The binder covers one side of a GAF domain-containing protein from Gammaproteobacteria. This surface is mostly helical, with acidic side chains toward one end, small and polar ones in the middle, and a nonpolar patch at the other end, formed partly by the target's N-terminal loop.

Target sequence: MFQNTTDFTLYYDNKPEYYQSLVAQLSALLSIERDPVTNMAQTSAFIFQSIPELNWAGFYLNDKDTQLKLGPFQGKVACVHIPFGRGVCGSVAQTREAVCVNNVHQFEGHIACDSASNAEIVIPIIVDDKLIGVLDIDSPKVDRFTNEDVAGMELLVASFIEATQI

Starting sequence of the 81-residue minibinder: RRRLTRREEERMLRRFERIARRGMKRFPDDQEVQILGKIVLGEIKLYRRSPSSASRRALLAKIAEKFYEQLRAAVRRLEAQ

Predicted complex (target, then binder):
Amino acid sequence: MFQNTTDFTLYYDNKPEYYQSLVAQLSALLSIERDPVTNMAQTSAFIFQSIPELNWAGFYLNDKDTQLKLGPFQGKVACVHIPFGRGVCGSVAQTREAVCVNNVHQFEGHIACDSASNAEIVIPIIVDDKLIGVLDIDSPKVDRFTNEDVAGMELLVASFIEATQI
Amino acid sequence: RRRLTRREEERMLRRFERIARRGMKRFPDDQEVQILGKIVLGEIKLYRRSPSSASRRALLAKIAEKFYEQLRAAVRRLEAQ
């Protein structure tokens, strides 16, 4: 089965092509099962192993259009409930716009679920105009992410949506 | 030794492509063969669209040394059963 890789040469040399490779790999990985819990678990593990310097990667699911609830993830224990509008994840659930935060401690309304996290990307998961949840990745390194990471993460979310019954 | 030409790299990739498709056809119910085969085919497609020789070399190395090797190992295990 798949082995964890430590070769991030392409990530640093040509990030957009690295993400295109990740999209191809994820699409293949998710091709044998459409169950959302299975595919969220696989996607979280795949992202956590494939993007360097992450300390958290996972899903929060829409809970009655008022809050997010913790879904499958990799990393340390996390907040179970995040009200819409609170923190980076809750803000994205409310606005439905992806956000990249270079220093989460400067973000208004930040919820400190893991004090080691300093940078964060949150991508909304929207299917047929309905918010399913968000995909969230964190790094302990300030300024860790660029717009190329946001674009890559959006492509990975698109792969997940295509492969999954939601 | 010297770096391969683009034509030499493409010849290697065509062989990998053929073997991946054959393995997938022969073992349609094996998850590892199906997933690895799809990865090999997808990475080859990305190689062919890459504008950079450095990116192509990185992709070729990953295909040959990681994905194709695992695919061949999986196929060999199934053939021995």
């Amino acid at each position: 089965m798949f082995q964890n890789t430590t070769d991030f040469t392409l990530y640093y040399d040509n990030k957009p092509e690295y993400y295109q490779s990740l999209v191809a790999q994820l699409s293949a990985l998710l091709s044998i099962e459409r169950d959302p819990v299975t595919n969220m678990a696989q996607t979280s593990a795949f992202i956590f192993q494939s993007i360097p310097e992450l300390n958290w990667a996972g899903f929060y699911l829409n809970d009655k259009d008022t809050q997010l609830k913790l879904g499958p993830f990799q990393g340390k224990v996390a907040c179970v409930h995040i009200p819409f509008g609170r923190g980076v994840c809750g803000s994205v659930a409310q606005t439905r716009e992806a956000v990249c935060v270079n220093n989460v401690h400067q973000f208004e309304g930040h919820i400190a679920c893991d004090s080691a996290s300093n940078a964060e990307i949150v991508i909304p998961i929207i299917v047929d105009d309905k918010l399913i949840g968000v995909l969230d990745i964190d790094s302990p390194k300030v300024d860790r992410f660029t717009n190329e990471d946001v674009a890559g993460m959006e492509l990975l979310v698109a792969s997940f949506i295509e492969a999954t019954q939601i | 030794r010297r770096r391969l030409t683009r034509r030499e790299e493409e010849r290697m990739l065509r062989r990998f492509e053929r073997i991946a498709r054959r393995g997938m056809k022969r073992f349609p119910d094996d998850q590892e063969v199906q997933i690895l085969g799809k990865i090999v085919l997808g990475e080859i497609k990305l190689y062919r669209r890459s504008p950079s020789s450095a990116s192509r070399r990185a992709l070729l190395a990953k295909i040959a040394e990681k994905f194709y090797e695992q695919l061949r190992a999986a196929v060999r295990r199934l053939e021995a059963q």

The binder's second helix runs from the target's nonpolar Met1, Phe2, Ala28 and Ile32 across its polar Gln25, Ser21 and Gln20. The following loop and third helix reach target Glu17, Asn14 and Leu10. All structures and outcomes here are computed predictions, not measurements. Each variant carries replacements in the binder and is compared with the working design, the best one so far.

The first variant changes isoleucine 35 to phenylalanine and glutamate 43 to alanine, both in the second helix. Ile35 rests against target Phe2, Ala28 and Ile32, while Glu43 hydrogen-bonds to target Ser21. The variant ranks far worse, and no reliable binding arrangement emerges. The ring may crowd the patch, and alanine cannot make the hydrogen bond, so either could be responsible.

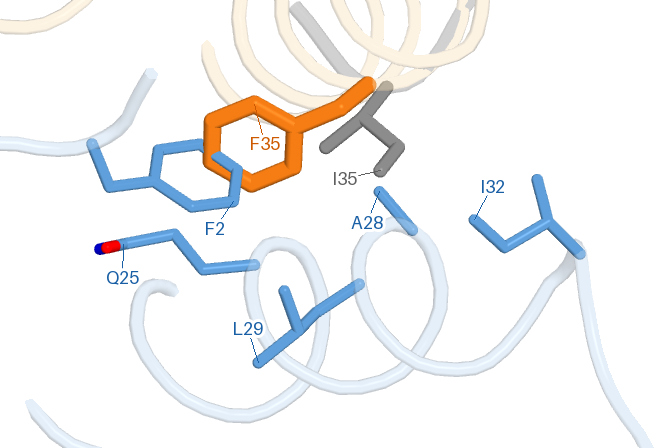
Isoleucine 35 to phenylalanine, overlaid on the earlier pose, with the old side chain gray, the new one orange, and target residues including Phe2, Ala28 and Ile32 blue. Only one of the repeated predictions is pictured each time, with dashes for its possible hydrogen bonds; only those that persist from model to model count as bonds in the text.

Changing isoleucine 35 to threonine and glutamate 43 to threonine affects the same contacts. The modelled interaction gets much weaker, leaving the binder's placement uncertain. Threonine branches like isoleucine but offers less nonpolar surface, and at position 43 it probably lacks glutamate's reach.

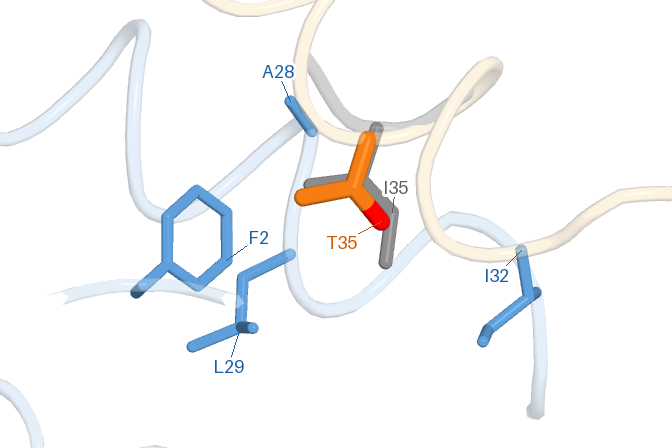
Isoleucine 35 to threonine, overlaid on the earlier pose beside target Phe2, Ala28 and Ile32.

Further along that helix, a variant takes isoleucine 39 to valine and leucine 46 to isoleucine. Ile39 contacts target Phe2, Gln25 and Ala28, and Leu46 lies on target Gln20 and Ser21. The ranking is about the same, so the starting design stays. Val39 lets go of Ala28, while Ile46 adds target Glu17. Both remain branched and nonpolar without growing larger, which may explain the tolerance.

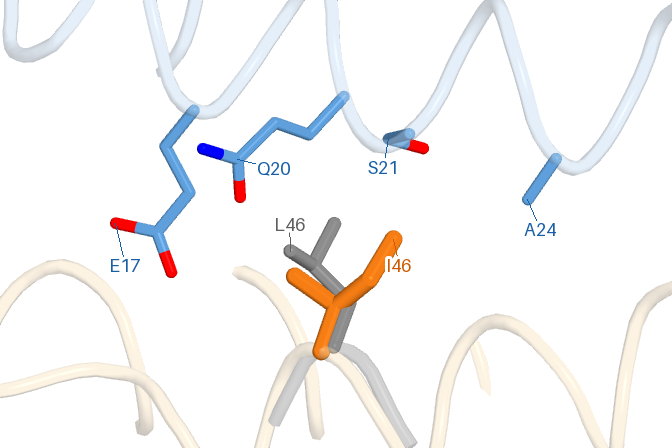
Leucine 46 to isoleucine, near target Glu17, Gln20 and Ser21.

Glycine 42 to methionine adds a side chain where there is no stable target contact, and leucine 46 to threonine alters the residue covering target Gln20 and Ser21. Together they are predicted to destabilize the complex greatly, and their contacts cannot be assigned. Methionine may not fit between the helices, or threonine may cover too little surface.

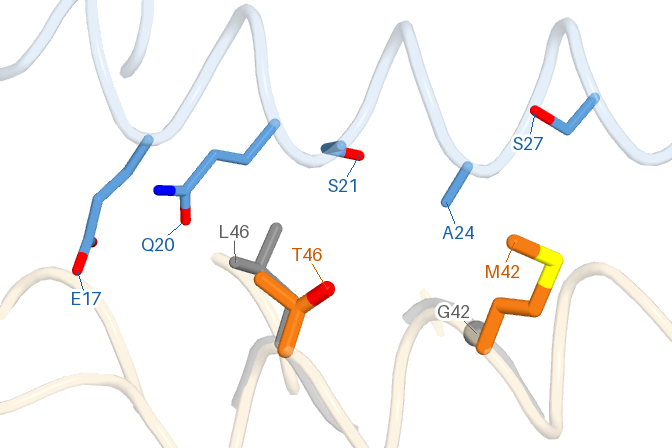
Leucine 46 to threonine and glycine 42 to methionine, with target Gln20, Ser21 and Ala24.

Next come glutamate 43 to tyrosine and proline 51 to tyrosine. Glu43 bonds to target Ser21, whereas Pro51, in the loop, only grazes target Glu17. This is a much poorer predicted binder, with no dependable pose. A bulky ring could be a poor substitute for the carboxylate, or could sit awkwardly in the loop.

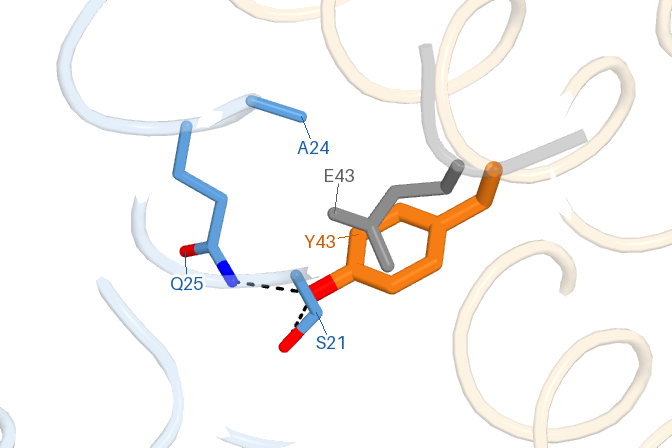
Glutamate 43 to tyrosine, beside target Ser21, Ala24 and Gln25.

Another variant combines glutamate 32 to methionine with phenylalanine 67 to serine. Glu32 lies against target Met1 and hydrogen-bonds to its backbone, and Phe67, in the third helix, leans on target Gln25. By the score the pair is far inferior. Its geometry is unresolved, but trading away both a good hydrogen-bond acceptor and a broad aromatic surface is plausibly costly.

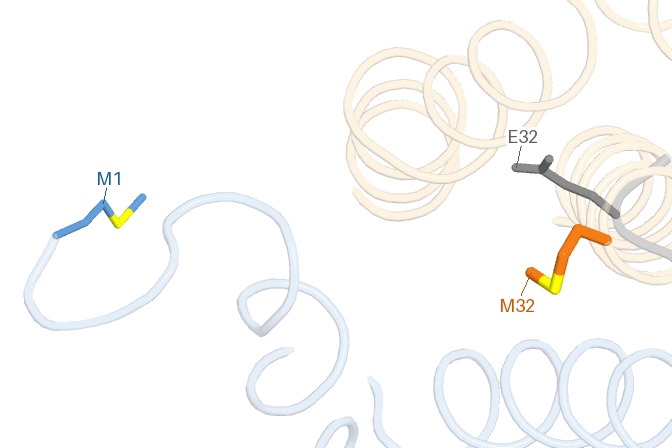
Glutamate 32 to methionine, next to target Met1.

Glutamate 32 to serine changes that same partner of target Met1, now alongside lysine 38 to glutamate. Lys38 lies across target Ala28 and Ser31, hydrogen-bonding to the latter. The result ranks far worse and cannot be placed with confidence. Serine may be too short to reach the target backbone, while glutamate reverses lysine's charge and removes a hydrogen-bond donor.

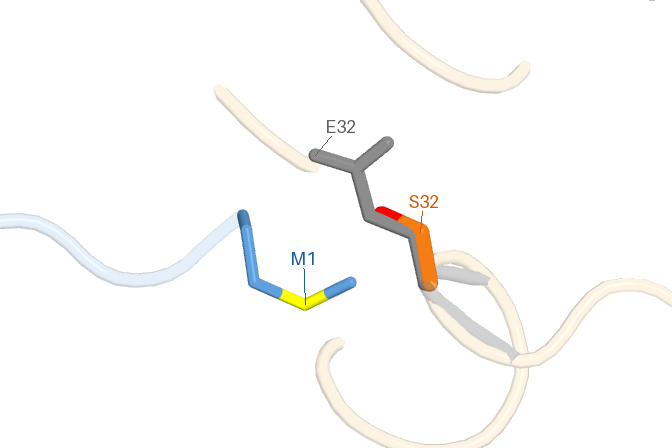
Glutamate 32 to serine, overlaid on the earlier pose near target Met1.

Toward the acidic end, the replacements are proline 51 to arginine and leucine 59 to arginine. Pro51 skims target Glu17, and Leu59, in the third helix, sits on target Leu10. The modelled interaction gets stronger, and this becomes the working design. Arg51 finds no lasting partner, but Arg59 forms a salt bridge with target Asp13. Binder Phe67 gains contact with target Phe2, while binder Ser55 and Lys62 lose hydrogen bonds to target Glu17 and Ser21, respectively. Positive charge probably suits position 59, though neither arginine is tested alone.

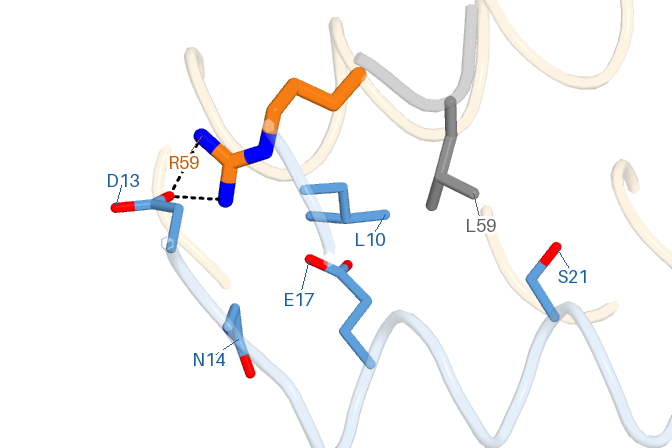
Leucine 59 to arginine, with target Leu10, Asp13 and Glu17.

On this background, arginine 56 to lysine is paired with leucine 60 to serine. Both old residues, in the third helix, brush target Glu17, and Arg56 also brushes target Asn14. The variant ranks worse. Lys56 meets Glu17 and hydrogen-bonds to target Gln20, Ser60 makes no stable contact, and binder Glu43 stops packing against target Ser21. The new bond brings no net gain, perhaps because serine supports the helix less well than leucine.

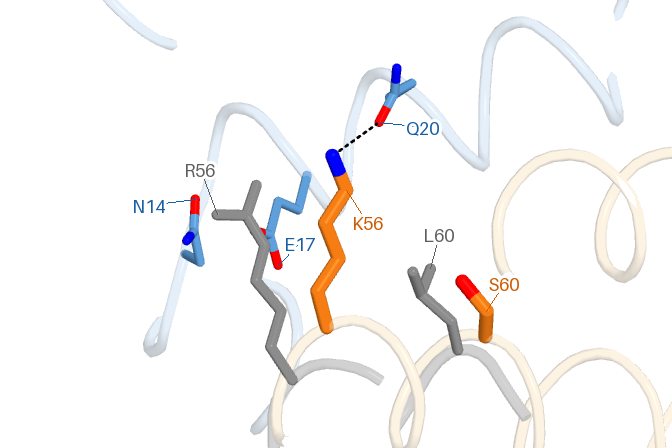
Arginine 56 to lysine and leucine 60 to serine, near target Asn14, Glu17 and Gln20.

Isoleucine 39 to glutamine puts a polar group where isoleucine meets target Phe2, Gln25 and Ala28, while arginine 59 to lysine changes the partner of target Asp13. Predicted binding is essentially unchanged, and neither is adopted. Gln39 leaves Phe2 but keeps Ala28 and bonds to the Gln25 backbone. Lys59 preserves the salt bridge and lies along target Thr9 and Leu10. Gains and losses, here and around the target's N-terminus, appear to balance.

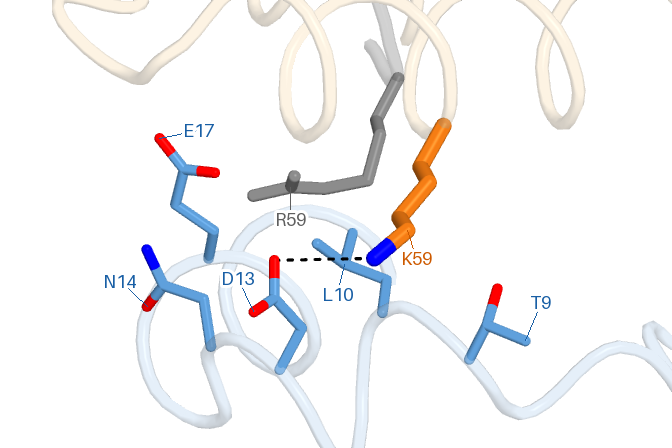
Arginine 59 to lysine, with target Thr9, Leu10 and Asp13.

The next variant changes arginine 56 to isoleucine and lysine 66 to glutamine. Arg56 has only glancing contact with target Asn14 and Glu17, as Lys66 does with target Thr5. This is a far better predicted binder, and both replacements join Arg51 and Arg59 in the working design. Ile56 settles against target Leu10, Asn14 and Glu17, whereas Gln66 still hardly reaches Thr5. The contacts suggest that position 56 matters more: a compact nonpolar side chain can fit against a leucine and the carbon portions of polar neighbors.

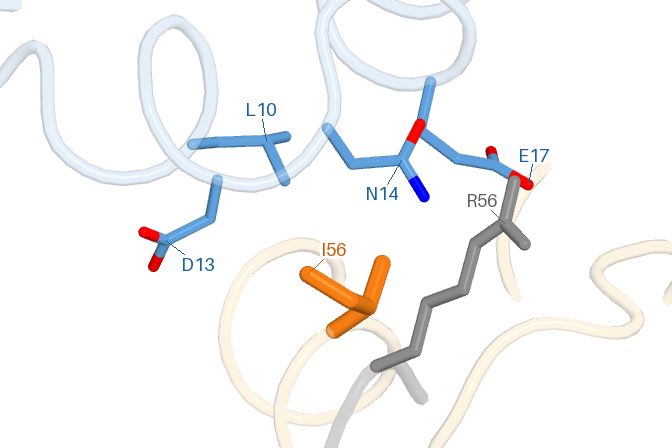
Arginine 56 to isoleucine, among target Leu10, Asn14 and Glu17.

Isoleucine 39 to methionine is tried with tyrosine 68 to phenylalanine. Ile39 touches target Phe2, Gln25 and Ala28, and Tyr68 has no regular target partner. The pair is predicted to destabilize the complex substantially. Met39 exchanges Phe2 for target Leu29, and the binder shifts. Some new contacts form, but binder Ser50 and Ser52 lose their hydrogen bonds to target Glu17, and binder Ile56 leaves target Leu10. The longer methionine may drive the shift, though an effect of Phe68 within the binder is possible.

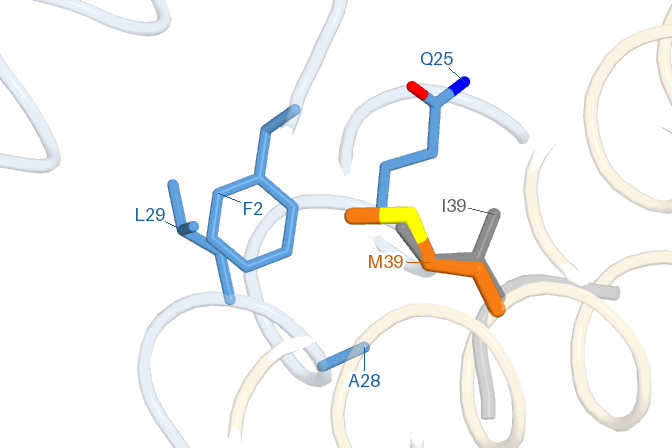
Isoleucine 39 to methionine, with target Phe2, Gln25, Ala28 and Leu29.

Glutamate 43 to threonine now accompanies isoleucine 56 to histidine. In the working design Glu43 hydrogen-bonds to both Ser21 and Gln25 of the target, and Ile56 occupies the site by target Leu10. The variant ranks far worse, without a trustworthy pose. Threonine probably cannot span both bonds, and a flat, polar histidine may fit isoleucine's place badly.

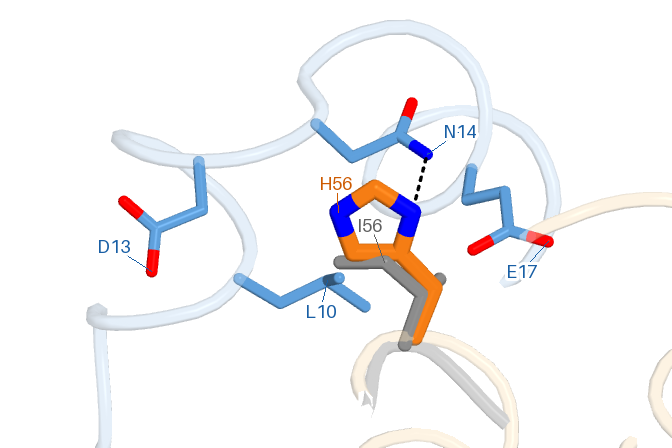
Isoleucine 56 to histidine, beside target Leu10, Asn14 and Glu17.

Isoleucine 39 to leucine moves a branch in the side chain facing target Phe2, Gln25 and Ala28, and arginine 51 to asparagine changes a loop residue that skims target Glu17. By the score this variant is far inferior. Leu39 misses Phe2, and Asn51 has no stable partner. Binder Glu32, Ile35 and Glu43 also lose packing against target Met1, Ala28 and Ser21, respectively, suggesting that leucine's shape may unseat the second helix.

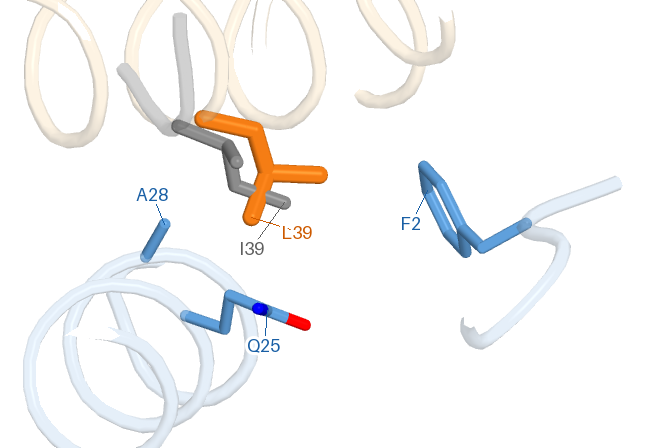
Isoleucine 39 to leucine, with target Phe2, Gln25 and Ala28.

Leucine 36 to lysine and glutamate 43 to asparagine alter, respectively, a contact with target Phe2 and the bonds to target Ser21 and Gln25. The modelled interaction becomes much weaker, and no clear arrangement is found. Lysine would bring charge to a nonpolar patch, while asparagine can hydrogen-bond but may fall short of its partners.

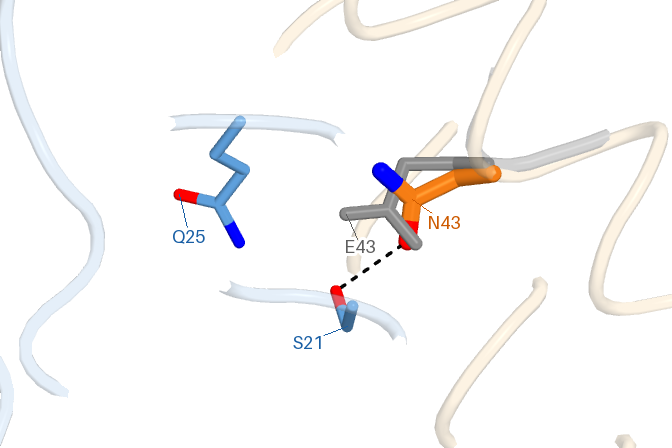
Glutamate 43 to asparagine, near target Ser21 and Gln25.

Leucine 36 to phenylalanine comes with isoleucine 56 to phenylalanine. Leu36 touches target Phe2, and Ile56 lies on target Leu10, Asn14 and Glu17. The result is a far poorer predicted binder whose position is uncertain. Both sites stay nonpolar, so the size or shape of a ring is the likelier problem.

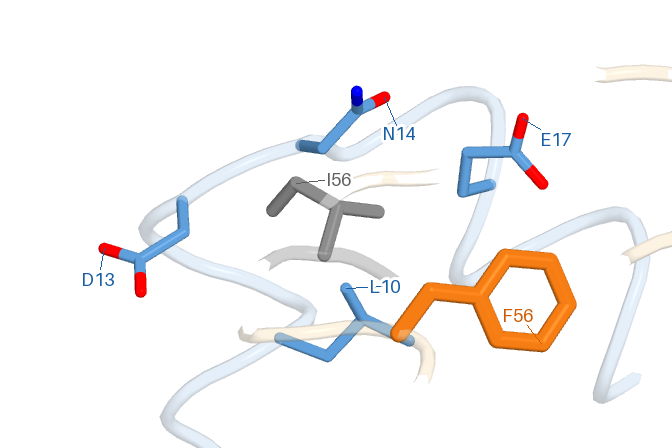
Isoleucine 56 to phenylalanine, overlaid on the earlier pose beside target Leu10, Asn14 and Glu17.

Isoleucine 56 to valine trims one carbon from the side chain beside target Leu10, while arginine 77 to glutamate reverses a third-helix charge with no regular target contact. The variant ranks far worse, and its contacts are unresolved. Valine may underfill the site, or Glu77 may disturb the binder's own charge balance.

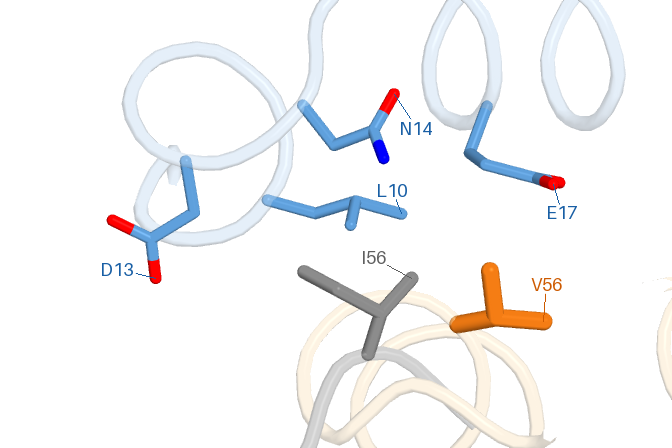
Isoleucine 56 to valine, overlaid on the earlier pose near target Leu10, Asn14 and Glu17.

Isoleucine 56 to arginine returns the starting residue to the site by target Leu10, Asn14 and Glu17, together with tyrosine 68 to phenylalanine, at a position without lasting target contact. They are predicted to destabilize the complex greatly. Neither new residue holds on to the target, and binder Ile35 loses target Phe2. Since Gln66 is still present, this supports the importance of Ile56, although Phe68 could share the blame.

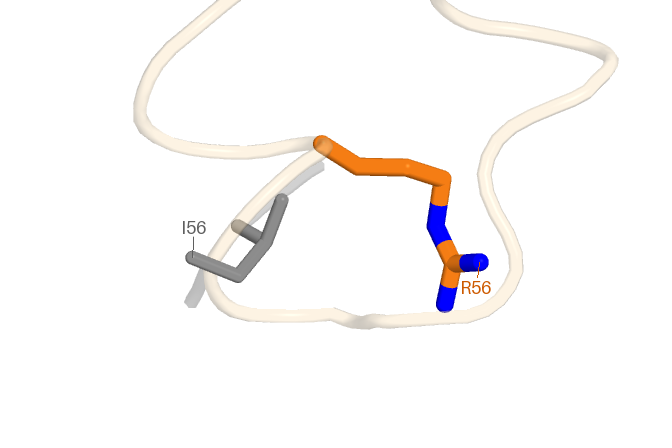
Isoleucine 56 to arginine, with the earlier binder overlaid on the new pose and no target residue near enough to draw.

The best design overall carries proline 51 to arginine, arginine 56 to isoleucine, leucine 59 to arginine and lysine 66 to glutamine. It ranks far better than the start, and its interface is predicted with confidence.

Final sequence: RRRLTRREEERMLRRFERIARRGMKRFPDDQEVQILGKIVLGEIKLYRRSRSSASIRARLAKIAEQFYEQLRAAVRRLEAQ

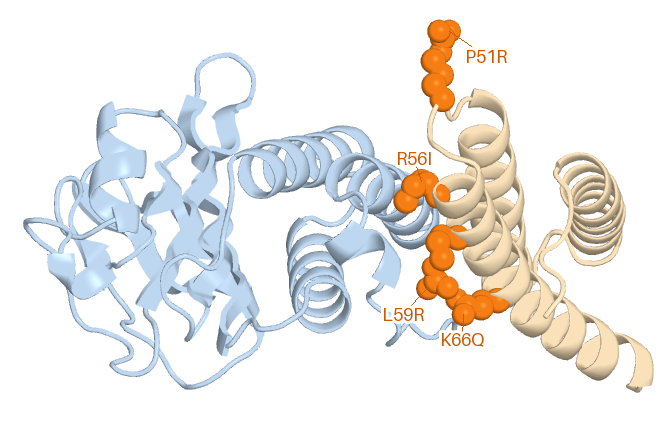
The whole final complex, with the target pale blue, the binder pale orange, and side chains that differ from the start as orange spheres.

Against this target, the predictions favor aliphatic side chains of closely matched size at both ends of the site: binder Ile35, Leu36 and Ile39 around target Phe2, and binder Ile56 against target Leu10, Asn14 and Glu17. Valine or glutamine at 39 is tolerated in the pairings tried. In the middle, they favor leucine or isoleucine at 46 and glutamate at 43, long enough to bond to target Ser21 and Gln25. A long, positive side chain appears to suit position 59, although in the final complex Arg59 lies on target Thr9 and Leu10, and the salt bridge runs from binder Lys62 to target Asp7. Binder Glu32, Lys38, Gly42 and Phe67 seem worth keeping. Because replacements come in pairs, individual blame is inferred, but the predictions argue against rings or polar groups at 35, 36 and 56, a smaller side chain at 56, leucine or methionine at 39, and shorter or aromatic substitutes for Glu43.